Biochemist: The target is CutA, a divalent-cation tolerance protein from a Spirochaetaceae bacterium, and the binder is an antibody Fv, numbered sequentially along each chain.

Target: MTSQPAVAITTSDPQRAPELARSIVGAGLAACVQLIPQIRSFYIWEGAVQDDAETLLLIKTDMALRDRLIGHITTVHSYDVPELVFLNIDDGLPAYLDWITTVLDIAEA

Starting design: VH: DVQLQESGPSLVKPSQTLSLTCSVTGDSIRWKHWSWIRKFPGNRLEYMGYVFSKEFLFYNPSLKSRISITRDTSKNQYYLDLNSVTTEDTATYYCANLQLKYWGQGTLVTVSA VL: DIVLTQSPATLSVTPGNSVSLSCRASQSINSYLHWYQQKSHESPRLLIKFASKLESGIPSRFSGSGSGTDFTLSINSVETEDFGMYFCQQDKTELYTFGGGTKLEIK

A model of the two together, with the target as the first chain:
Amino acid sequence: MTSQPAVAITTSDPQRAPELARSIVGAGLAACVQLIPQIRSFYIWEGAVQDDAETLLLIKTDMALRDRLIGHITTVHSYDVPELVFLNIDDGLPAYLDWITTVLDIAEA
Amino acid sequence: DVQLQESGPSLVKPSQTLSLTCSVTGDSIRWKHWSWIRKFPGNRLEYMGYVFSKEFLFYNPSLKSRISITRDTSKNQYYLDLNSVTTEDTATYYCANLQLKYWGQGTLVTVSA
Amino acid sequence: DIVLTQSPATLSVTPGNSVSLSCRASQSINSYLHWYQQKSHESPRLLIKFASKLESGIPSRFSGSGSGTDFTLSINSVETEDFGMYFCQQDKTELYTFGGGTKLEIK
């Protein structure tokens, strides 16, 4: 069992994003979720370039919760295959990183 | 400290709806996920699902056509409704938080004619 | 569904001796395995989370090990208060599942 603070990145339609953020925090799967509204996502899907208006979620979490966070998001997310990637936090303000670990280690309902 | 307490009838007839209430004290149910679990005779435990909101919930697929989990934040309560019960639904029903750390004491519900 | 198989079904032990309880998953659940104790007329009590993390307030004679598919709960020097049922539970997926339990009883 090894703690590794991380930022998970996902997207959501703008109307559902605030409640998705509340659900992730309320499930004890993130210390903090930040929303960046009004992003545009360009990608190829079924041979055509898409241009989607979305909200980006920055999820401050830990890799120990990776599979639980993936499971939660795939269960409640409106997309069939939601964007979800994890970036390790290599360094940061020690008190802030300790806060993430502390919140998630003792985060009970 | 968070405390949970199940309430509801101990006897339900086949084909009726089993309805239970979980009362939560020591914390608000708002912005958290709340679970129902049951234990059958013979010590088999089954996770039934959780509720966060109307849009954010999970039901065990084996129960999906019959189960509803709802809440009332003004009463700090959440509820289980299980439709069309049979004697195979006889079990001790528990409410719990999402992480299954805090449990109610359980209520035995017998389904019998 | 992820099936958890616990063995043995019943384990008889003299207080003071040590025991190990087994839980095997039908597929890898990494370390998303948790252990519970349930005594007669009580609700389940969380002992170990994430395979090996001792829950606050649980005696240090309890320990857990394993990852992937094979998990062990160990009780060093069993005390009379330890008798009862023990369950493993996985939460790698939203559909939580439980093992069938091991009854720990006095020999």

How does it sit?

Structural biologist: All structures and binding effects here are predicted, not measured in a laboratory. The heavy chain covers the target helix running from Arg16 to Ala27, with heavy Phe56 lying across Arg16, Glu19, Leu20, Ser23 and, on a second helix, Val76. The light chain meets that second helix around Asp67 and Arg68, plus the preceding loop.

Biochemist: Does heavy Phe52Asp/Leu57Gln improve binding?

Structural biologist: No, a large regression is predicted, with no reliable placement on the target. In CDR-H2, Phe52 rests against target Arg22 and Ser23, while Leu57 only grazes Thr75. Losing the ring is the likelier cause, though neither mutation is isolated.

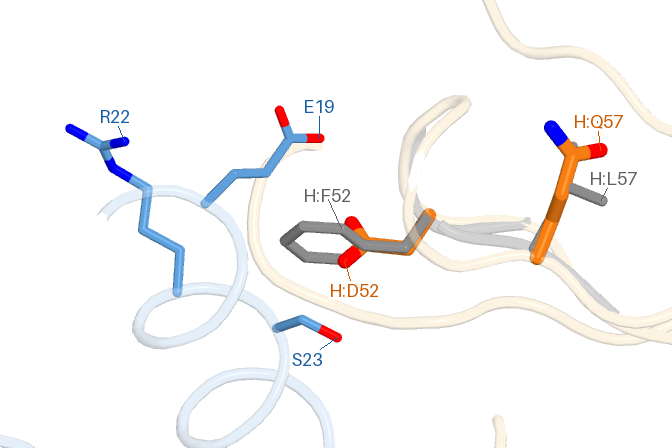
Heavy Phe52Asp/Leu57Gln laid onto the earlier pose near target Glu19, Arg22 and Ser23, with old side chains gray, new ones orange and target residues blue. Here and below, any dashes link polar atoms that lie close in one sampled model; the description keeps to bonds found in a majority of the models.

Biochemist: What happens to binding with heavy Lys32Arg and light Tyr32Phe/Asp91Glu?

Structural biologist: It likely goes down. Light Glu91 keeps the salt bridge to target Arg68, and heavy Arg32 makes no stable contact. Light Phe32, in CDR-L1, lacks the hydroxyl that hydrogen-bonds to the backbone of target Ala64 and Asp67, a plausible cost.

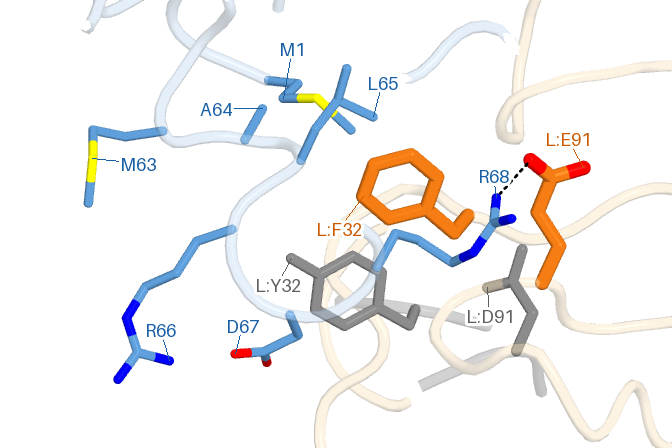
Light Tyr32Phe/Asp91Glu with target Met1, Ala64, Leu65, Asp67 and Arg68.

Biochemist: In the model, does heavy Lys32Leu/Ser53Asp/Glu55Ser tighten or loosen the complex?

Structural biologist: It loosens the modelled complex greatly, leaving no dependable pose. Ser55 cannot form the salt bridge to target Arg16, and Asp53 replaces a hydrogen-bond partner of target Glu19 with a like charge. Either could hurt; Lys32 only brushes target Gly26.

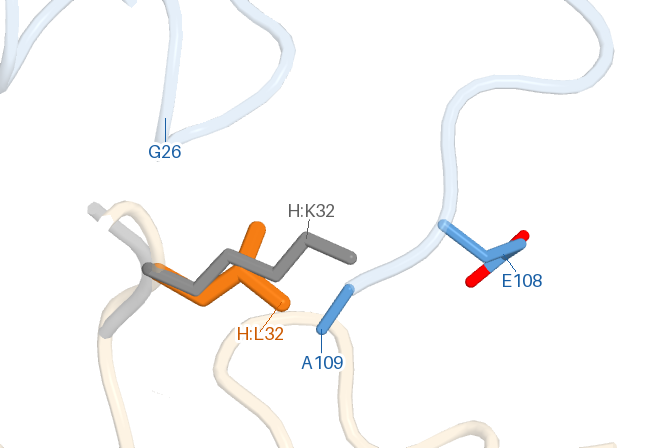
Heavy Lys32Leu laid onto the earlier pose near target Gly26, Glu108 and Ala109.

Biochemist: Were the binder to carry light Phe50Tyr/Asp91Glu, how would it fare?

Structural biologist: Likely on par with the running best, still the starting design. The CDR-L2 ring trades target Leu65 for Met1, and the longer acid in CDR-L3 still pairs with Arg68. Both keep their basic chemistry.

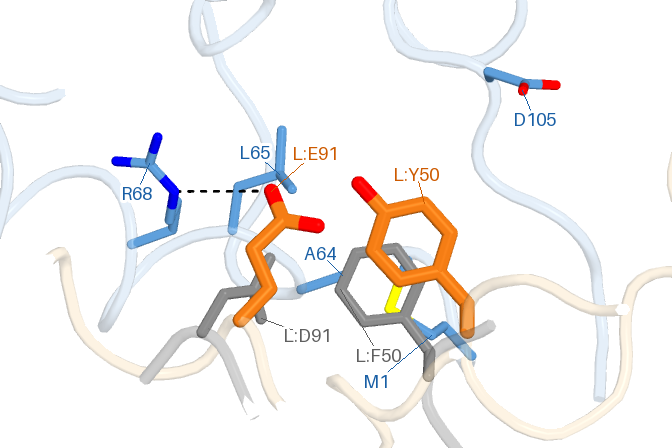
Light Phe50Tyr/Asp91Glu with target Met1, Leu65 and Arg68.

Biochemist: Is binding preserved with heavy Lys54Glu and light Ser31Lys?

Structural biologist: Preserved and improved, the model predicts, so this becomes the running best. The contacts explain little: heavy position 54 has no lasting partner either way, and light Lys31 just reaches target Met1. Light Phe50 also gains Met1, while light Asn30 loses its hydrogen bond to Asp67.

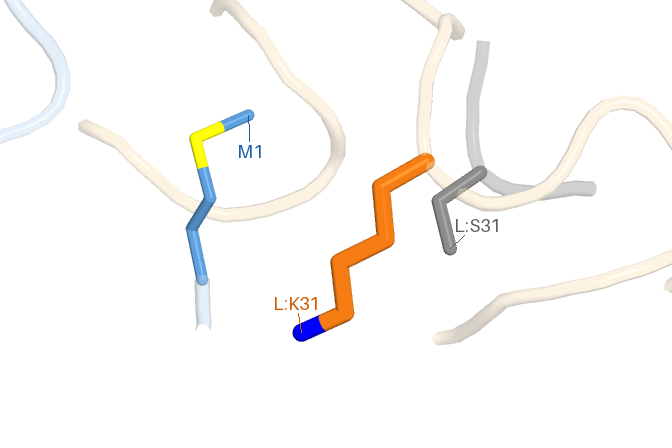
Light Ser31Lys beside target Met1.

Biochemist: Is heavy Trp31Asp/Leu98Phe an improvement?

Structural biologist: Yes, a predicted improvement, and both mutations carry forward. In CDR-H1, Asp31 forms a salt bridge with target Arg22, where tryptophan only packed. In CDR-H3, Phe98 sits on target Ala27 as leucine did. The charge pair is an attractive but unproven explanation.

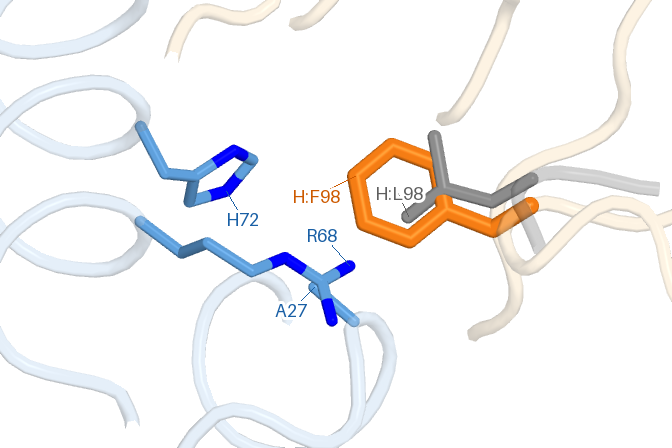
Heavy Leu98Phe with target Ala27, Arg68 and His72.

Biochemist: What happens with heavy Glu55Asp and light Glu94Tyr?

Structural biologist: Binding likely drops. The shorter heavy Asp55 loses the bridge to target Arg16 and lies near the like-charged Glu19. Light Tyr94, in CDR-L3, keeps a hydrogen bond to target His72 but not to Thr75, and heavy His33 and Tyr50 lose contacts with His72.

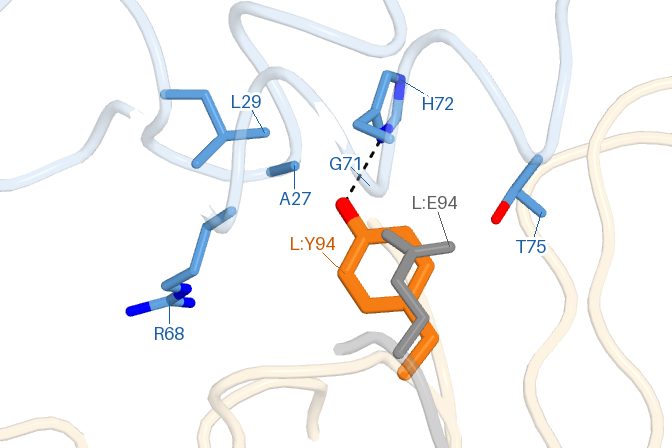
Light Glu94Tyr with target Arg68, Gly71, His72 and Thr75.

Biochemist: Does heavy Glu55Asp/Phe98Leu tighten or loosen the modelled complex?

Structural biologist: Neither; predicted binding is about the same, so the running best stands. Asp55 merely skims target Arg16, and Leu98 still covers Ala27. That salt bridge and the larger ring both look dispensable.

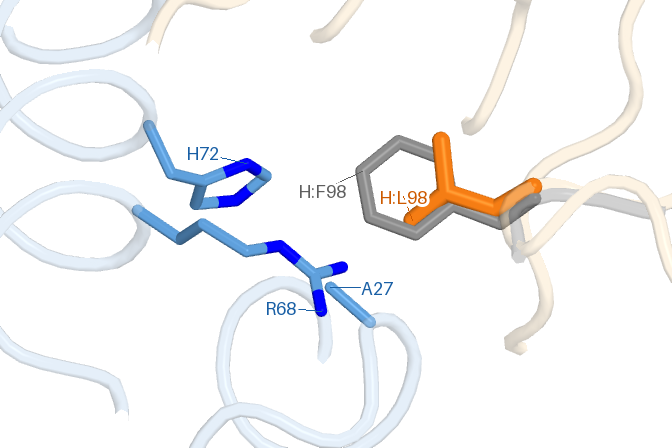
Heavy Phe98Leu with target Ala27, Arg68 and His72.

Biochemist: How would heavy Arg30Glu/Phe98Leu fare against the running best?

Structural biologist: Likely level with it. Position 30 makes no consistent contact with either charge, and Leu98 again serves on target Ala27. This points to heavy Asp31 as the source of the earlier gain.

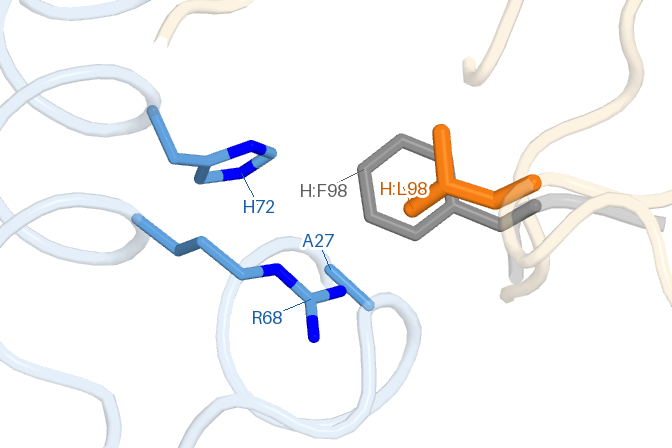
Heavy Phe98Leu beside target Ala27, Arg68 and His72.

Biochemist: Is binding preserved with heavy Tyr50Asp and light Glu94Trp/Tyr96Ile?

Structural biologist: No, it is predicted to fall sharply. Heavy Asp50 loses the hydrogen bond to target His72. Light Trp94 touches only Gly71, giving up bonds to His72 and Thr75, and light Ile96 loses a faint contact with Arg68. Together they seem to release the second helix.

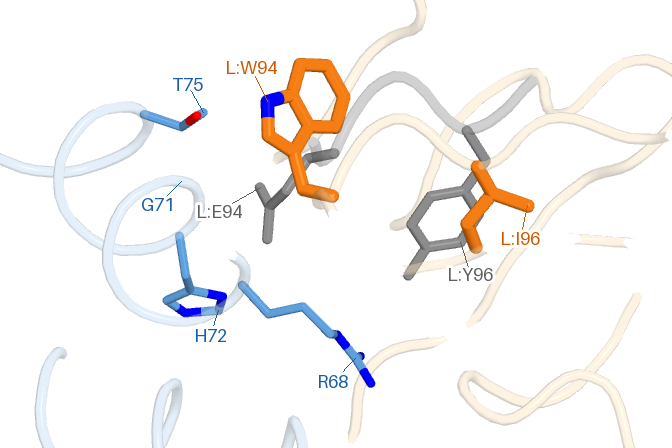
Light Glu94Trp/Tyr96Ile with target Arg68, Gly71, His72 and Thr75.

Biochemist: Does heavy Asp31Gln/Phe56Leu with light Tyr32Glu improve binding?

Structural biologist: No, the prediction is far worse, and the pose becomes uncertain. The variant removes the charge facing target Arg22, the ring spanning both helices, and the tyrosine gripping the backbone near Asp67. The blame cannot be apportioned.

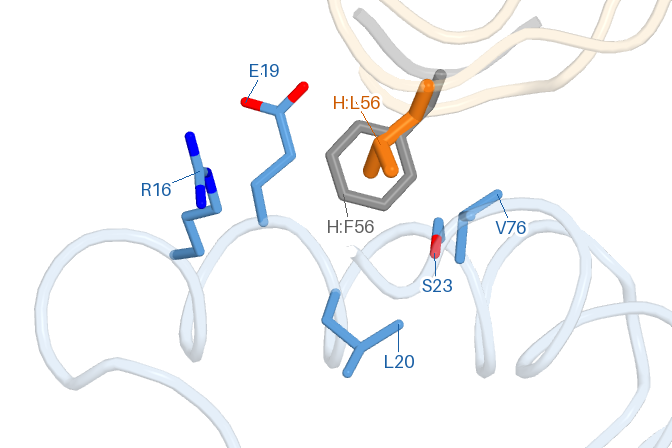
Heavy Phe56Leu with target Arg16, Glu19, Leu20, Ser23 and Val76.

Biochemist: What happens with heavy Asp31Glu and light Lys49Arg/Phe50Leu?

Structural biologist: Binding likely goes down a long way. Heavy Glu31 still bridges to target Arg22, and light Arg49, a framework residue, gains a bridge to Asp105. Light Leu50 keeps Met1 but loses Leu65, as tyrosine did harmlessly. The missing ring may matter, but the contacts don't explain so large a drop.

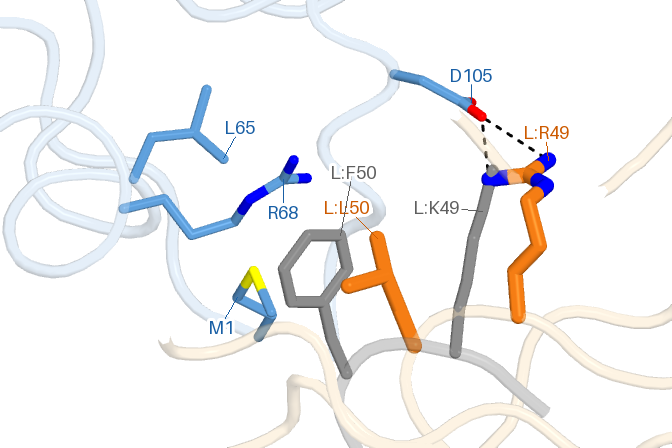
Light Lys49Arg/Phe50Leu with target Met1, Leu65 and Asp105.

Biochemist: Does heavy Glu55Asp/Phe98Leu with light Glu94Tyr tighten or loosen the modelled complex?

Structural biologist: It tightens it in the model, and becomes the running best. Light Tyr94 now packs against target Arg68 as well as His72 and Thr75, still hydrogen-bonding to His72. Heavy Asp55 grazes Arg16 and Leu98 stays on Ala27.

The heavy pair alone was neutral, so Tyr94 supplies the gain here. Yet with heavy Phe98 in place of leucine, the same design fell behind. Perhaps the smaller residue leaves the tyrosine room to reach Arg68.

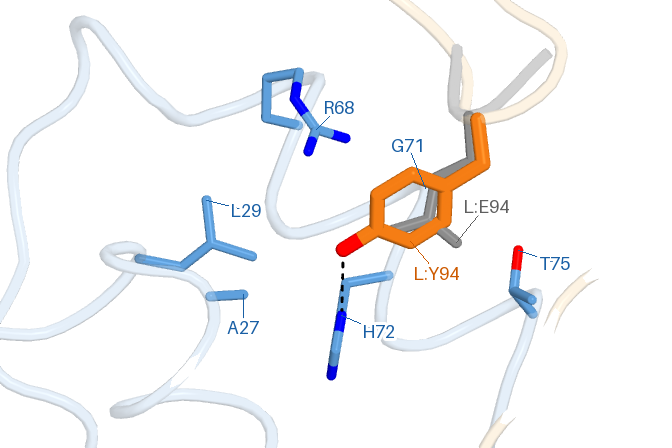
Light Glu94Tyr beside target Ala27, Arg68, His72 and Thr75.

Biochemist: Were it to carry heavy Tyr50Phe and light Phe50Arg, how would it fare?

Structural biologist: Likely worse than the running best. Heavy Phe50 loses slight contacts with target His72, Thr75 and Val76. Light Arg50 leaves Leu65 to hydrogen-bond with the Asp105 backbone, perhaps a poor trade for an aromatic ring.

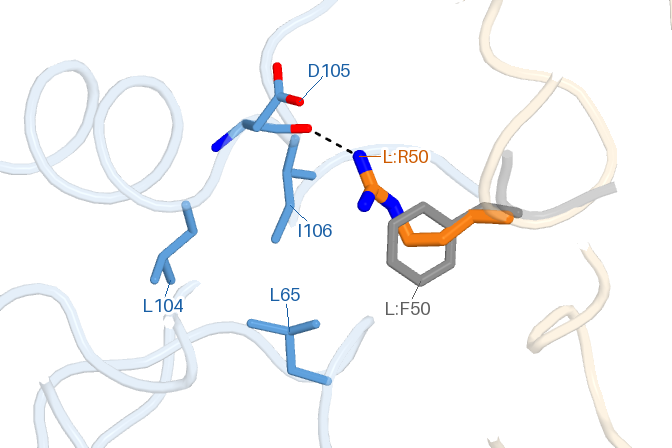
Light Phe50Arg with target Leu65 and Asp105.

Biochemist: Is binding preserved with heavy Leu57Asp and light Lys92His?

Structural biologist: Yes, essentially preserved in the prediction, but not carried forward. Light His92 keeps the packing on target Asp67 and adds a hydrogen bond, while heavy Asp57 and Phe58 lose touch with Thr75. Tolerance at heavy 57 strengthens the suspicion that Phe52Asp caused the first variant's loss.

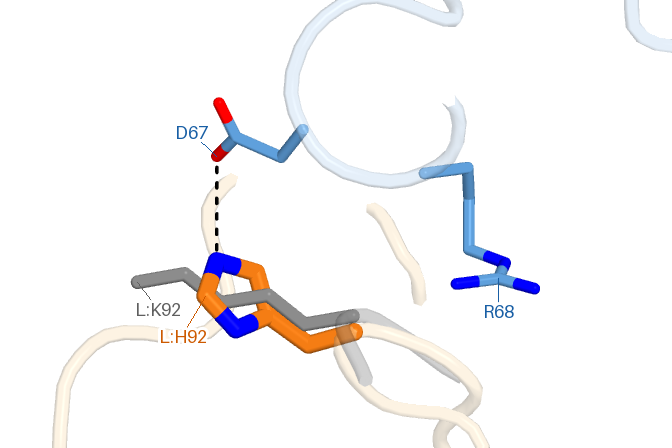
Light Lys92His with target Asp67 and Arg68.

Biochemist: Does heavy Phe52Tyr/Ser53Gly represent an improvement?

Structural biologist: No, a predicted regression. Tyr52 keeps the packing on target Arg22 and Ser23 and takes over the hydrogen bond to Glu19 that Gly53 cannot make. Glycine may make the loop too flexible, and light Tyr94 also slips off Arg68, but the cause is unclear.

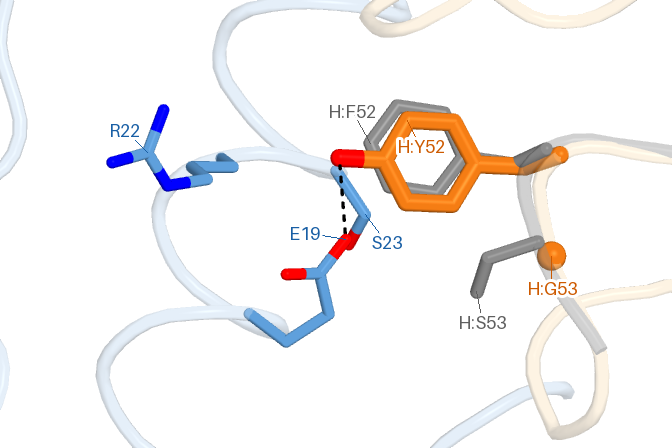
Heavy Phe52Tyr/Ser53Gly with target Glu19, Arg22 and Ser23.

Biochemist: What happens to binding with light Tyr32Arg/Tyr94His?

Structural biologist: It likely falls steeply. Arg32 gives up hydrogen bonds to the backbone of target Ala64, Arg66 and Asp67, and puts a positive charge beside Arg68. His94 shifts to Gly71 and the His72 backbone, so Arg68 loses both rings.

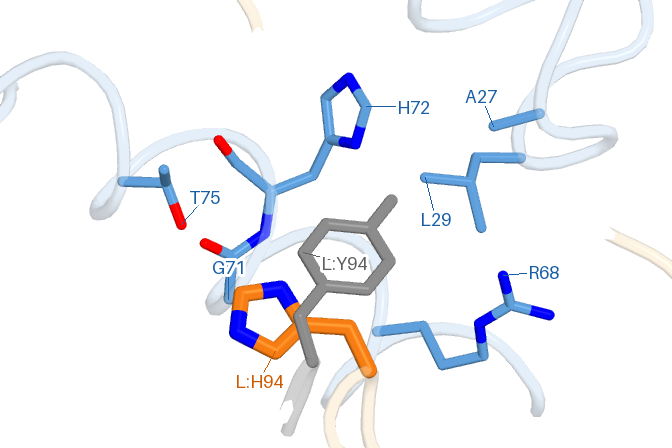
Light Tyr94His with target Arg68, Gly71, His72 and Thr75.

Biochemist: Does heavy Asp31Trp with light Lys31Ser/Tyr94Glu tighten or loosen the modelled complex?

Structural biologist: It is predicted to loosen it greatly. All three restore starting residues. Heavy Trp31 packs on target Arg22 without a salt bridge, and light Ser31 still touches Met1. Light Glu94 gains a bridge to Arg68 but loses the ring's packing there and the hydrogen bond to His72. An added charge pair apparently cannot offset these losses.

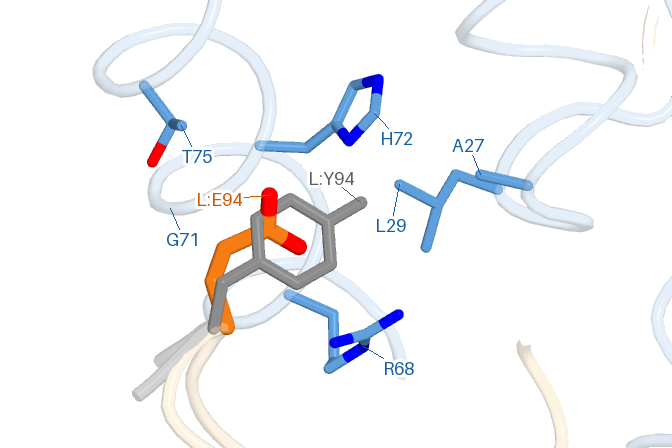
Light Tyr94Glu with target Arg68, Gly71, His72 and Thr75.

Biochemist: Which design is best overall?

Structural biologist: The one carrying heavy Trp31Asp/Lys54Glu/Glu55Asp and light Ser31Lys/Glu94Tyr, with heavy Leu98 restored. It is predicted to bind far better than the start, with a confidently modelled interface.

Final design: VH: DVQLQESGPSLVKPSQTLSLTCSVTGDSIRDKHWSWIRKFPGNRLEYMGYVFSEDFLFYNPSLKSRISITRDTSKNQYYLDLNSVTTEDTATYYCANLQLKYWGQGTLVTVSA VL: DIVLTQSPATLSVTPGNSVSLSCRASQSINKYLHWYQQKSHESPRLLIKFASKLESGIPSRFSGSGSGTDFTLSINSVETEDFGMYFCQQDKTYLYTFGGGTKLEIK

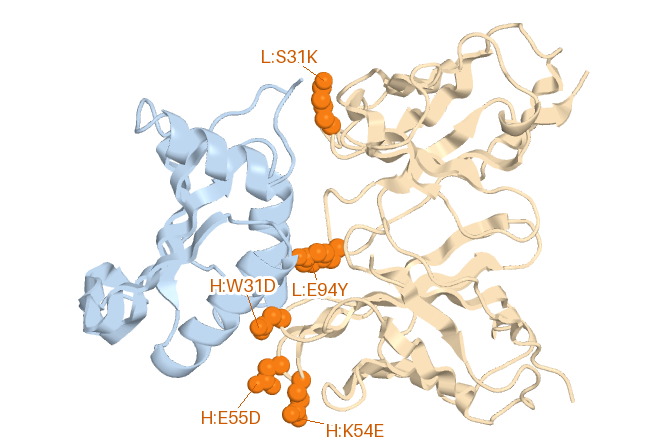
The whole final complex, with the target pale blue, the binder pale orange and side chains that differ from the start as orange spheres.

Biochemist: So what does this target want from a binder?

Structural biologist: On the first helix, the predictions favor aspartate at heavy 31 facing target Arg22, phenylalanines at heavy 52 and 56 for packing, and serine at heavy 53 for Glu19. On the second, they favor tyrosine at light 32 to bond with the backbone, an acid at light 91 for Arg68, and tyrosine at light 94 against Arg68 and His72, provided heavy 98 is leucine rather than phenylalanine. Light 50 seems to need an aromatic ring near target Leu65 and Met1.

Heavy 30 and 57 and light 92 look tolerant. The predictions argue against replacing interface rings with charged or smaller residues, and against placing like charges beside target Glu19 or Arg68. Because the mutations come in groups, most of these preferences remain inferences.